The target is a bacterial protein listed as coronafacic acid synthetase, and the sequence used here may be just one domain of it.

Target sequence: MTMQSDKQSVIERIKKIVATQLDVDIPIDQIGNEDGFLSAIGVDSIGFIELRYQCEAEFDIKVKDEDFTPKNFLNCETLSAFILGKKETSKI

The binder is an 81-residue minibinder that starts as: LSGLTEEELQELAFEVVPSVLELLETVRAVAAKYPGDGEIVREYVRRLLAHKARADALLAEIREAILEVAEERARREAGNN

Predicted structure:
């Protein structure tokens, strides 16, 4: 799998979490890669907490408090980049 | 909230979210430690729900501010300045 394919797969898996686990009432096909979780999608406080945990479980990573930042959790694009970077360092 | 950038508003939102996480973890710990004591768990659930309501009200204010900044930027870019 190429880097681009891995990122697209990660993004689709994030969108599935958002659409099905975060109680945001938005269809998965309406979630844009750069739609802000807060500003466009409307994820609430519990939703962000659940997003963090679901990403840890889905991608087998640890999201430290210092990684739980607005830059990493801005949208699907930034979150997928963070996840891929975390998986690379975890393997090493 | 007026006068903050979108990035600063998003940063403020991520100061709010961890406080809810801390209380949620406390409720989970209380429930695990006292599985047969619904009164103490219910009290902590009440505290969590009250804090979440305040947190989400602030997130809603932040979201509105972000949308206003984005709308103003779009208006300027589409307008005659």

The site combines helical target residues (L38, S39, A40, S45, I46, F48, I49, R52, D65) with loop residues (G42, D44, F68, T69, P70, F73, L74). All structures here are computed, and each outcome comes from comparing modelled interfaces rather than from measurement.

Every substitution is in the binder. Each mutant is built on and compared with the working design, the best so far. At first this is the starting design, which has no reliable placement on the target.

## Mutant 1

Q: Is the Q10E, Y34N mutant predicted to strengthen or weaken binding?

A: Neither; predicted binding stays about the same. E10, in the binder's first helix, lies against target L74, while N34, in a loop, makes no lasting contact. Neither substitution is kept.

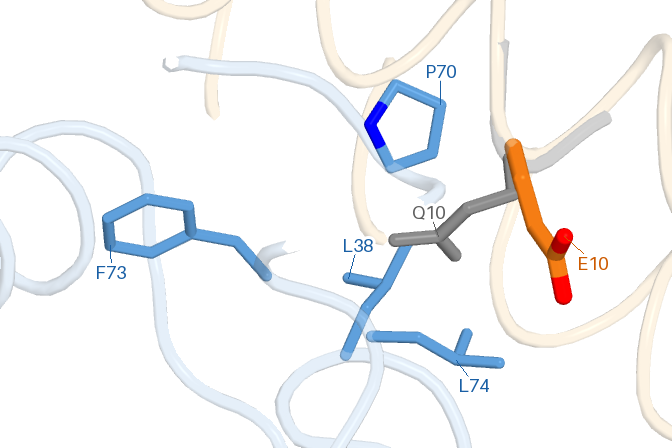
Q10E near target L38, P70, F73 and L74, with the old side chain gray, the new one orange and target residues blue. The close-ups each come from a single predicted structure, whose polar contacts are dashed; the description keeps to bonds found in a majority of the models.

## Mutant 2

Q: What is the expected binding outcome of E7L with L59F?

A: Likely comparable to the working design. L7, in the first helix, meets target P70 and K71, and F59, in the second, rests on target L38, D44, S45 and F48. These new nonpolar contacts bring no clear gain, and both substitutions are dropped.

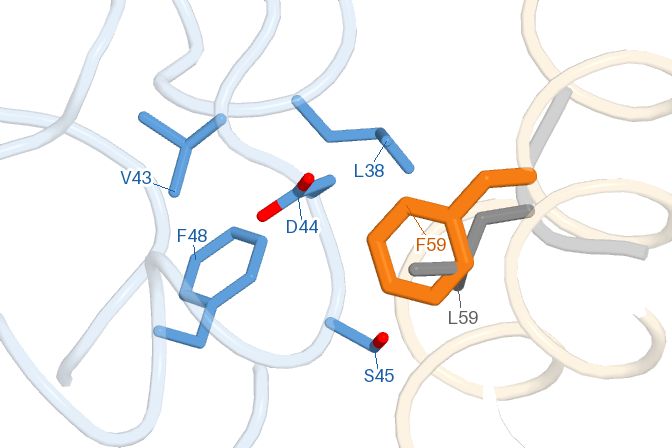
L59F beside target L38, V43, D44, S45 and F48.

## Mutant 3

Q: Does E11Y with V20N enhance predicted affinity?

A: No, it diminishes it. The first helix trades a charge for an aromatic ring and a nonpolar valine for a polar amide. The mutant finds no dependable pose, so contacts cannot explain the decline.

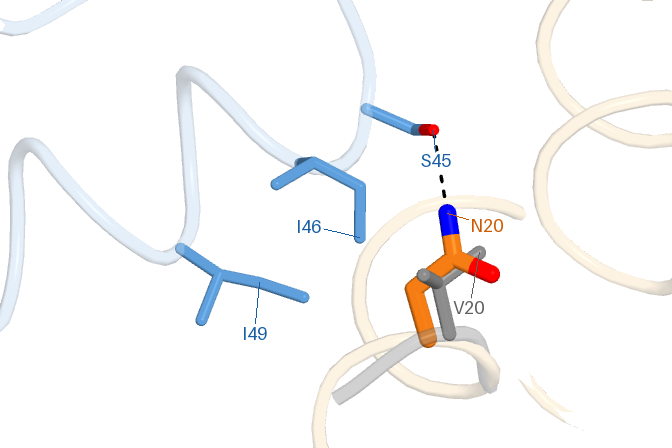
V20N with target S45, I46 and I49.

## Mutant 4

Q: In what direction, if any, would F14L with L21I move modelled binding?

A: Downward. Both first-helix positions stay hydrophobic, but one loses its ring and the other branches closer to the backbone. Placement remains uncertain, and the two effects cannot be separated.

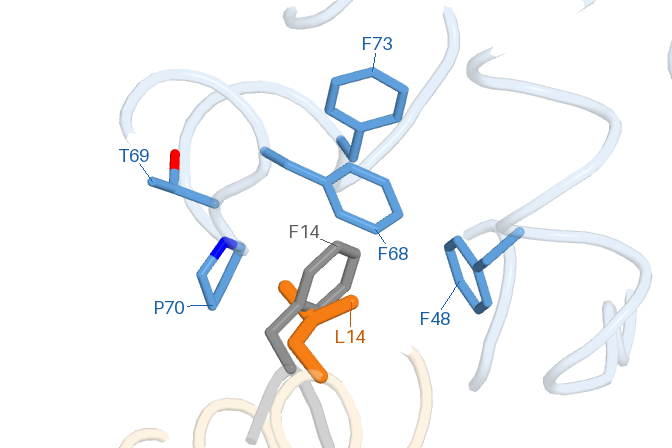
F14L among target F48, F68, T69, P70 and F73.

## Mutant 5

Q: Is the R63V, L67Y mutant predicted to bind more tightly than the working design?

A: No; predicted binding is weaker. The second helix gives up a long hydrogen-bond donor and gains a bulky ring one turn away. There is no trustworthy pose to show which matters.

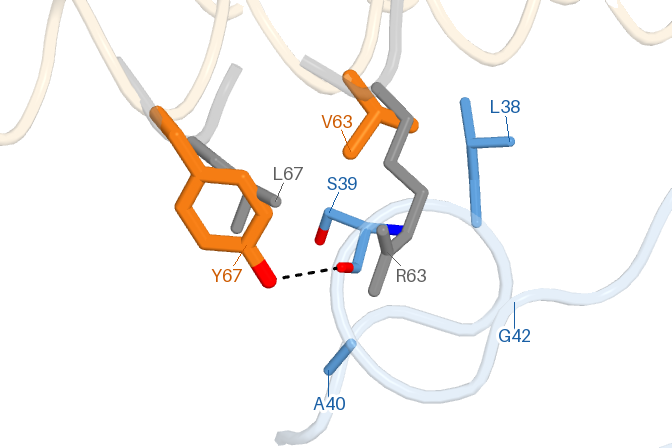
R63V and L67Y near target L38, S39, A40 and G42.

## Mutant 6

Q: Should V17T with R28I strengthen or weaken binding?

A: The pair is predicted to weaken it. In the first helix, threonine replaces one of valine's methyl groups with a hydroxyl, and isoleucine removes a positive charge. The binder still does not settle, leaving the cause open.

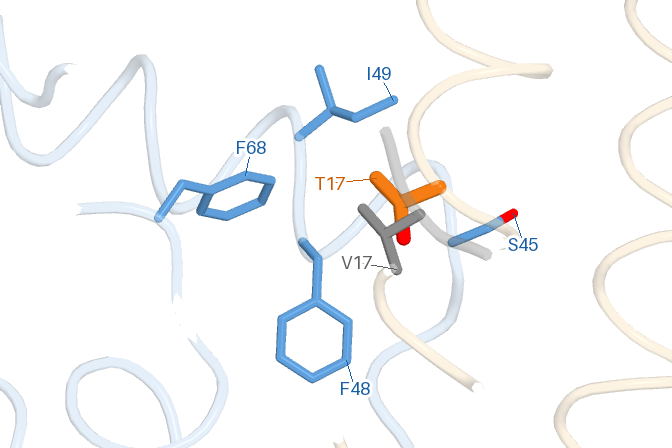
V17T with target S45, F48, I49 and F68.

## Mutant 7

Q: How is binding expected to fare with Q10Y and E11F?

A: It is likely impaired. Two neighboring polar residues in the first helix become aromatic, yet no defined pose emerges. Extra ring surface does not by itself anchor this binder.

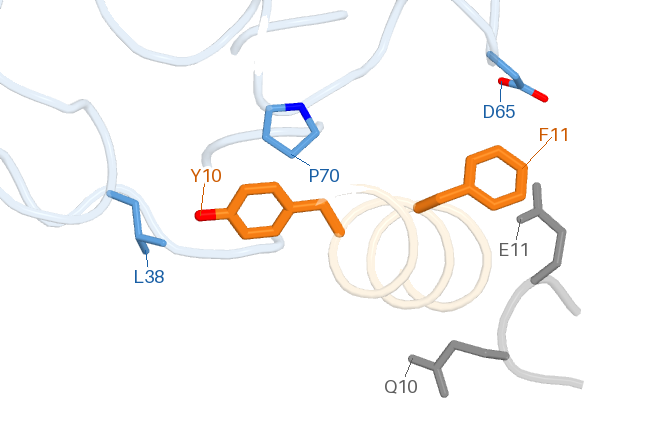
Q10Y and E11F near target L38, D65 and P70, with the old binder laid onto the new pose.

## Mutant 8

Q: Does the R28Y, D56S mutant show enhanced affinity in the prediction?

A: No, predicted affinity is diminished. The first helix loses a positive charge and the second a negative one. With neither design firmly placed, the loss cannot be traced to a contact.

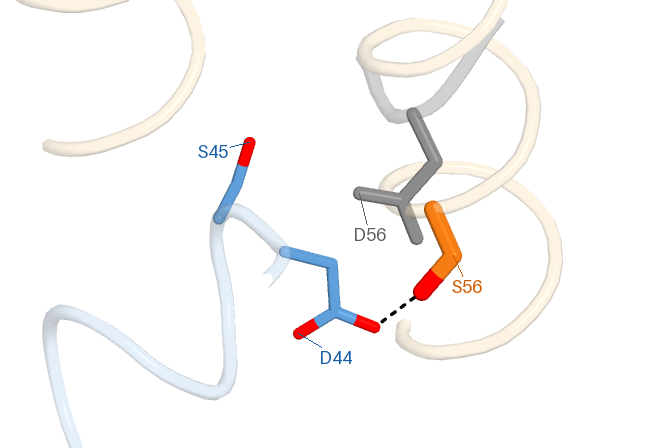
D56S beside target D44 and S45.

## Mutant 9

Q: Which way, if at all, would E7D with A55L shift predicted binding?

A: Downward. D7 shortens an acidic side chain in the first helix, and L55 adds nonpolar bulk to the second. No reliable interface forms to explain the result, and the starting design remains the working design.

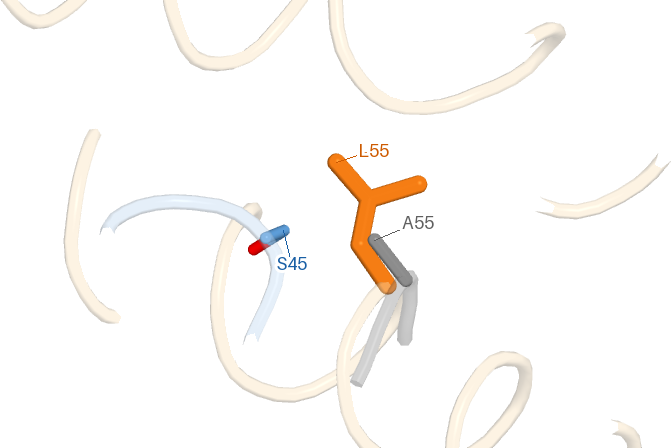
A55L next to target S45.

## Mutant 10

Q: Is the Q10E, P18F mutant expected to bind more tightly?

A: Yes, it is predicted to bind far more tightly. The binder now takes a defined pose, with E10 against target L74 and F18 against target D65 and F68. Proline lacks the backbone NH that a helix uses for hydrogen bonding, so replacing it may steady the first helix while supplying a ring to meet target F68.

Q10E brought no gain in mutant 1, which hints at a larger role for P18F, though neither is tested alone. Both are carried into the new working design.

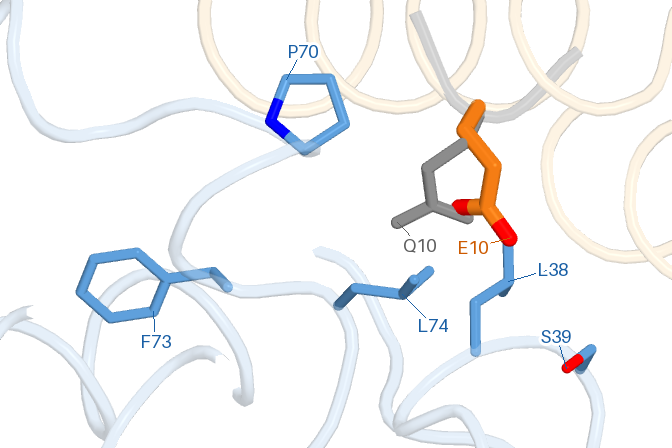
Q10E with target L38, S39, P70, F73 and L74.

## Mutant 11

Q: Is E15L with D56R predicted to strengthen or weaken binding?

A: It is predicted to weaken it greatly. Binder E15, in the first helix, has no persistent target contact. D56, in the second, lies against target D44 and hydrogen-bonds to target S45, including its backbone. Arginine might seem a better neighbor for the acidic D44, but the mutant loses its defined pose. A plausible reason is that a short hydrogen-bond acceptor matters more here than charge matching, although E15L may contribute.

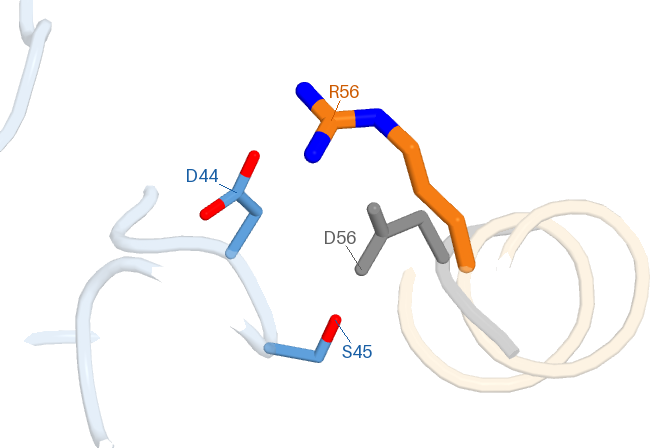
D56R near target D44 and S45, with the mutant laid onto the earlier design's pose.

## Mutant 12

Q: What binding outcome is expected from E11W with R63N?

A: Likely impaired relative to the working design. Binder E11 touches target P70, and W11 extends that contact to target T69. N63 still lies against target L38 and S39 but lacks the hydrogen bonds R63 makes to their backbone, and binder E10 loses contact with target L74. Asparagine is probably too short to replace arginine, and the larger ring does not make up the difference.

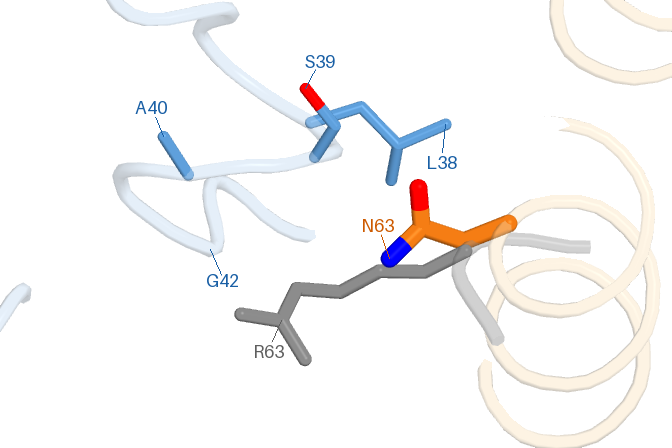
R63N beside target L38, S39, A40 and G42.

## Mutant 13

Q: Does L21I with R63M raise modelled affinity?

A: No, it lowers it sharply. In the working design, binder L21 rests on target I49 and R63 bonds to the backbone of target L38 and S39. The mutant has no reliable pose. Methionine is long but cannot donate those hydrogen bonds, and isoleucine's different shape may also fit poorly.

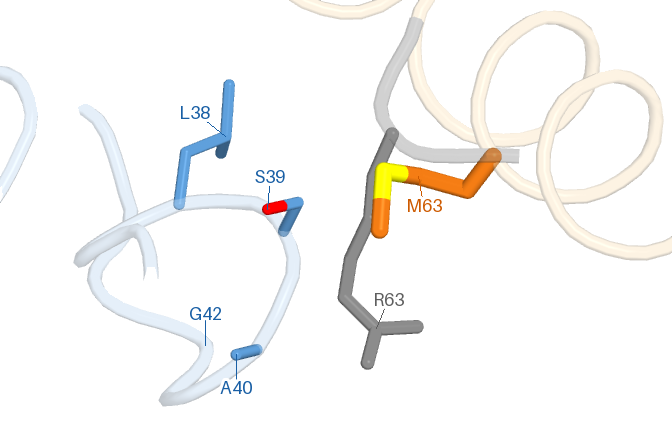
R63M with target L38, S39, A40 and G42.

## Mutant 14

Q: In what direction, if any, would F14I with R63F move predicted binding?

A: Steeply downward. Binder F14 nestles among target F48, F68, T69, P70 and F73, a largely aromatic patch well suited to a flat ring. Isoleucine offers less surface, and F63 cannot form arginine's hydrogen bonds. The pose becomes uncertain, and either change could be responsible.

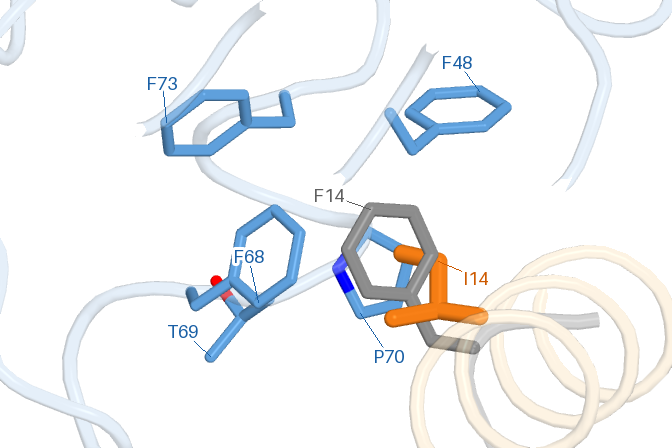
F14I among target F48, F68, T69, P70 and F73, with the mutant laid onto the earlier design's pose.

## Mutant 15

Q: Does the E11Y, R63M mutant bind more tightly in the model?

A: No; predicted binding is much weaker. The substitutions replace the residue touching target P70 and the one bonding to target L38 and S39, and no firm placement survives. R63M has now accompanied a large loss with two different partners, which casts suspicion on it without clearing E11Y.

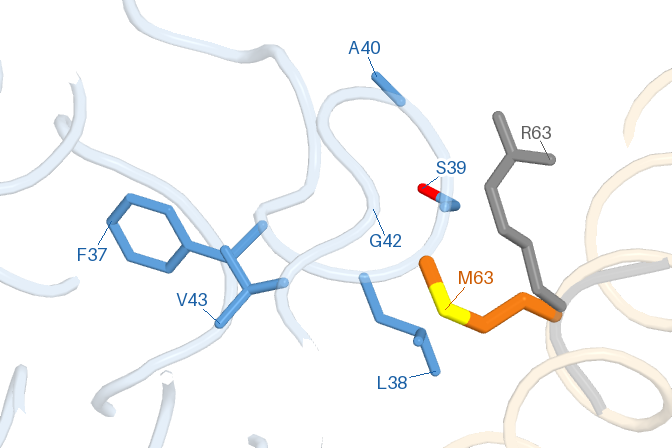
R63M near target F37, L38, S39, A40, G42 and V43, with the mutant laid onto the earlier design's pose.

## Mutant 16

Q: Would E10F with F18E strengthen or weaken binding?

A: The swap is predicted to weaken it. F10 keeps E10's contact with target L74 and adds target L38 and P70. E18, however, only grazes target F68, whereas F18 lies against both D65 and F68. The ring seems more useful at binder position 18, where glutamate is a poor match for an aromatic and an acidic neighbor.

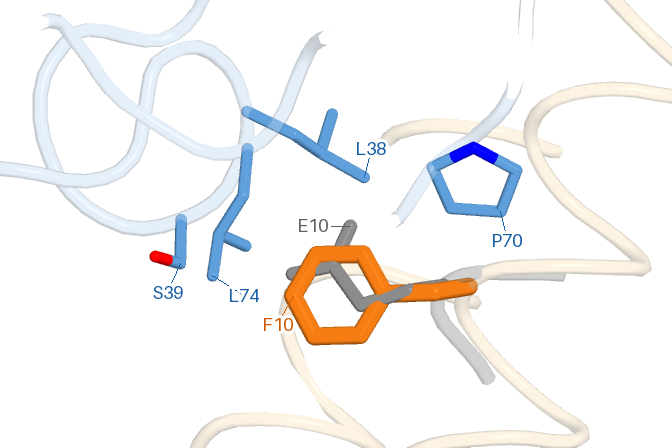
E10F with target L38, S39, P70 and L74.

## Mutant 17

Q: How is L24R with R63E expected to compare with the working design?

A: Binding is likely severely impaired. Binder L24, in the first helix, only brushes target I49, and R24 puts a charge at that nonpolar edge. E63 reverses arginine's charge and cannot donate hydrogen bonds to the backbone of target L38 and S39. The defined pose is lost, consistent with a need for R63, though both changes may count.

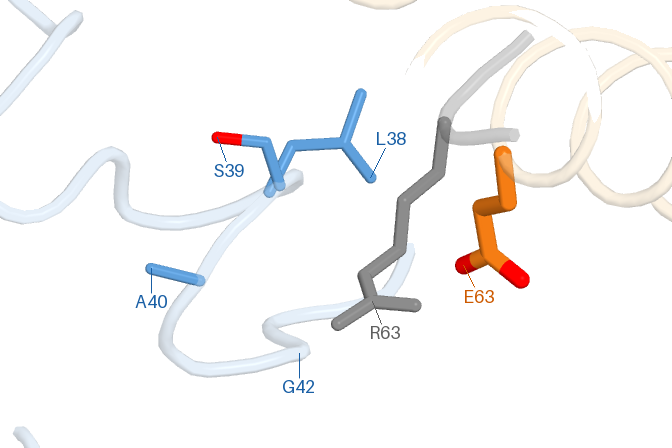
R63E beside target L38, S39, A40 and G42.

## Mutant 18

Q: Does E25R with A70R enhance predicted affinity?

A: Yes, it does. Neither original residue holds a steady target contact. R25, in the first helix, forms a salt bridge with target D65 despite lying near the positive target R52, and R70, in the second, hydrogen-bonds to target S39. Binder L21 also gains contact with target F68, while binder E22 comes close to the like-charged D65.

The long arginines appear to reach polar partners at the rim of the site, though their separate shares are unknown. Both are kept.

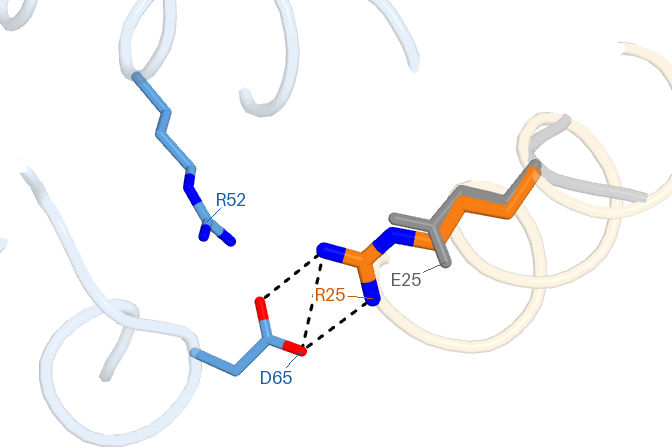
E25R with target R52 and D65.

## What the target wants

The best design overall is mutant 18, carrying Q10E, P18F, E25R and A70R. It has a confidently modelled interface and is predicted to bind far better than the start.

Final sequence: LSGLTEEELEELAFEVVFSVLELLRTVRAVAAKYPGDGEIVREYVRRLLAHKARADALLAEIREAILEVREERARREAGNN

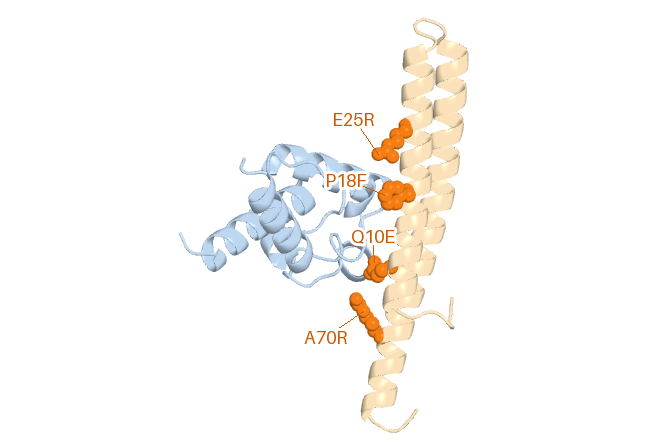
The whole final complex, with the target pale blue, the binder pale orange and side chains that differ from the start as orange spheres.

The predictions favor a hydrophobic face on the binder's first helix. Aromatic F14 sits among target F48, F68, P70 and F73, and aromatic F18 meets target F68. Aliphatic V17, V20 and L21 together cover target I46, F48, I49 and F68. At the edges, binder E10 and E11 touch target P70, and R25 pairs with target D65.

On the second helix, the predictions favor well-placed polar groups. Binder K52 forms a salt bridge with target D44, and the short acceptor D56 bonds to target S45, with L59 resting alongside. The long donor R63 reaches the backbone of target L38 and S39, and R70 also bonds to S39.

Because substitutions come in pairs, the cautions are inferences. In the binder, the predictions argue against proline or glutamate at 18, losing the ring at 14, adding polarity at 17 or 20, and replacing D56 or R63. Aromatic rings at 10 or 11 appear in no improved mutant, even when they touch more of the target.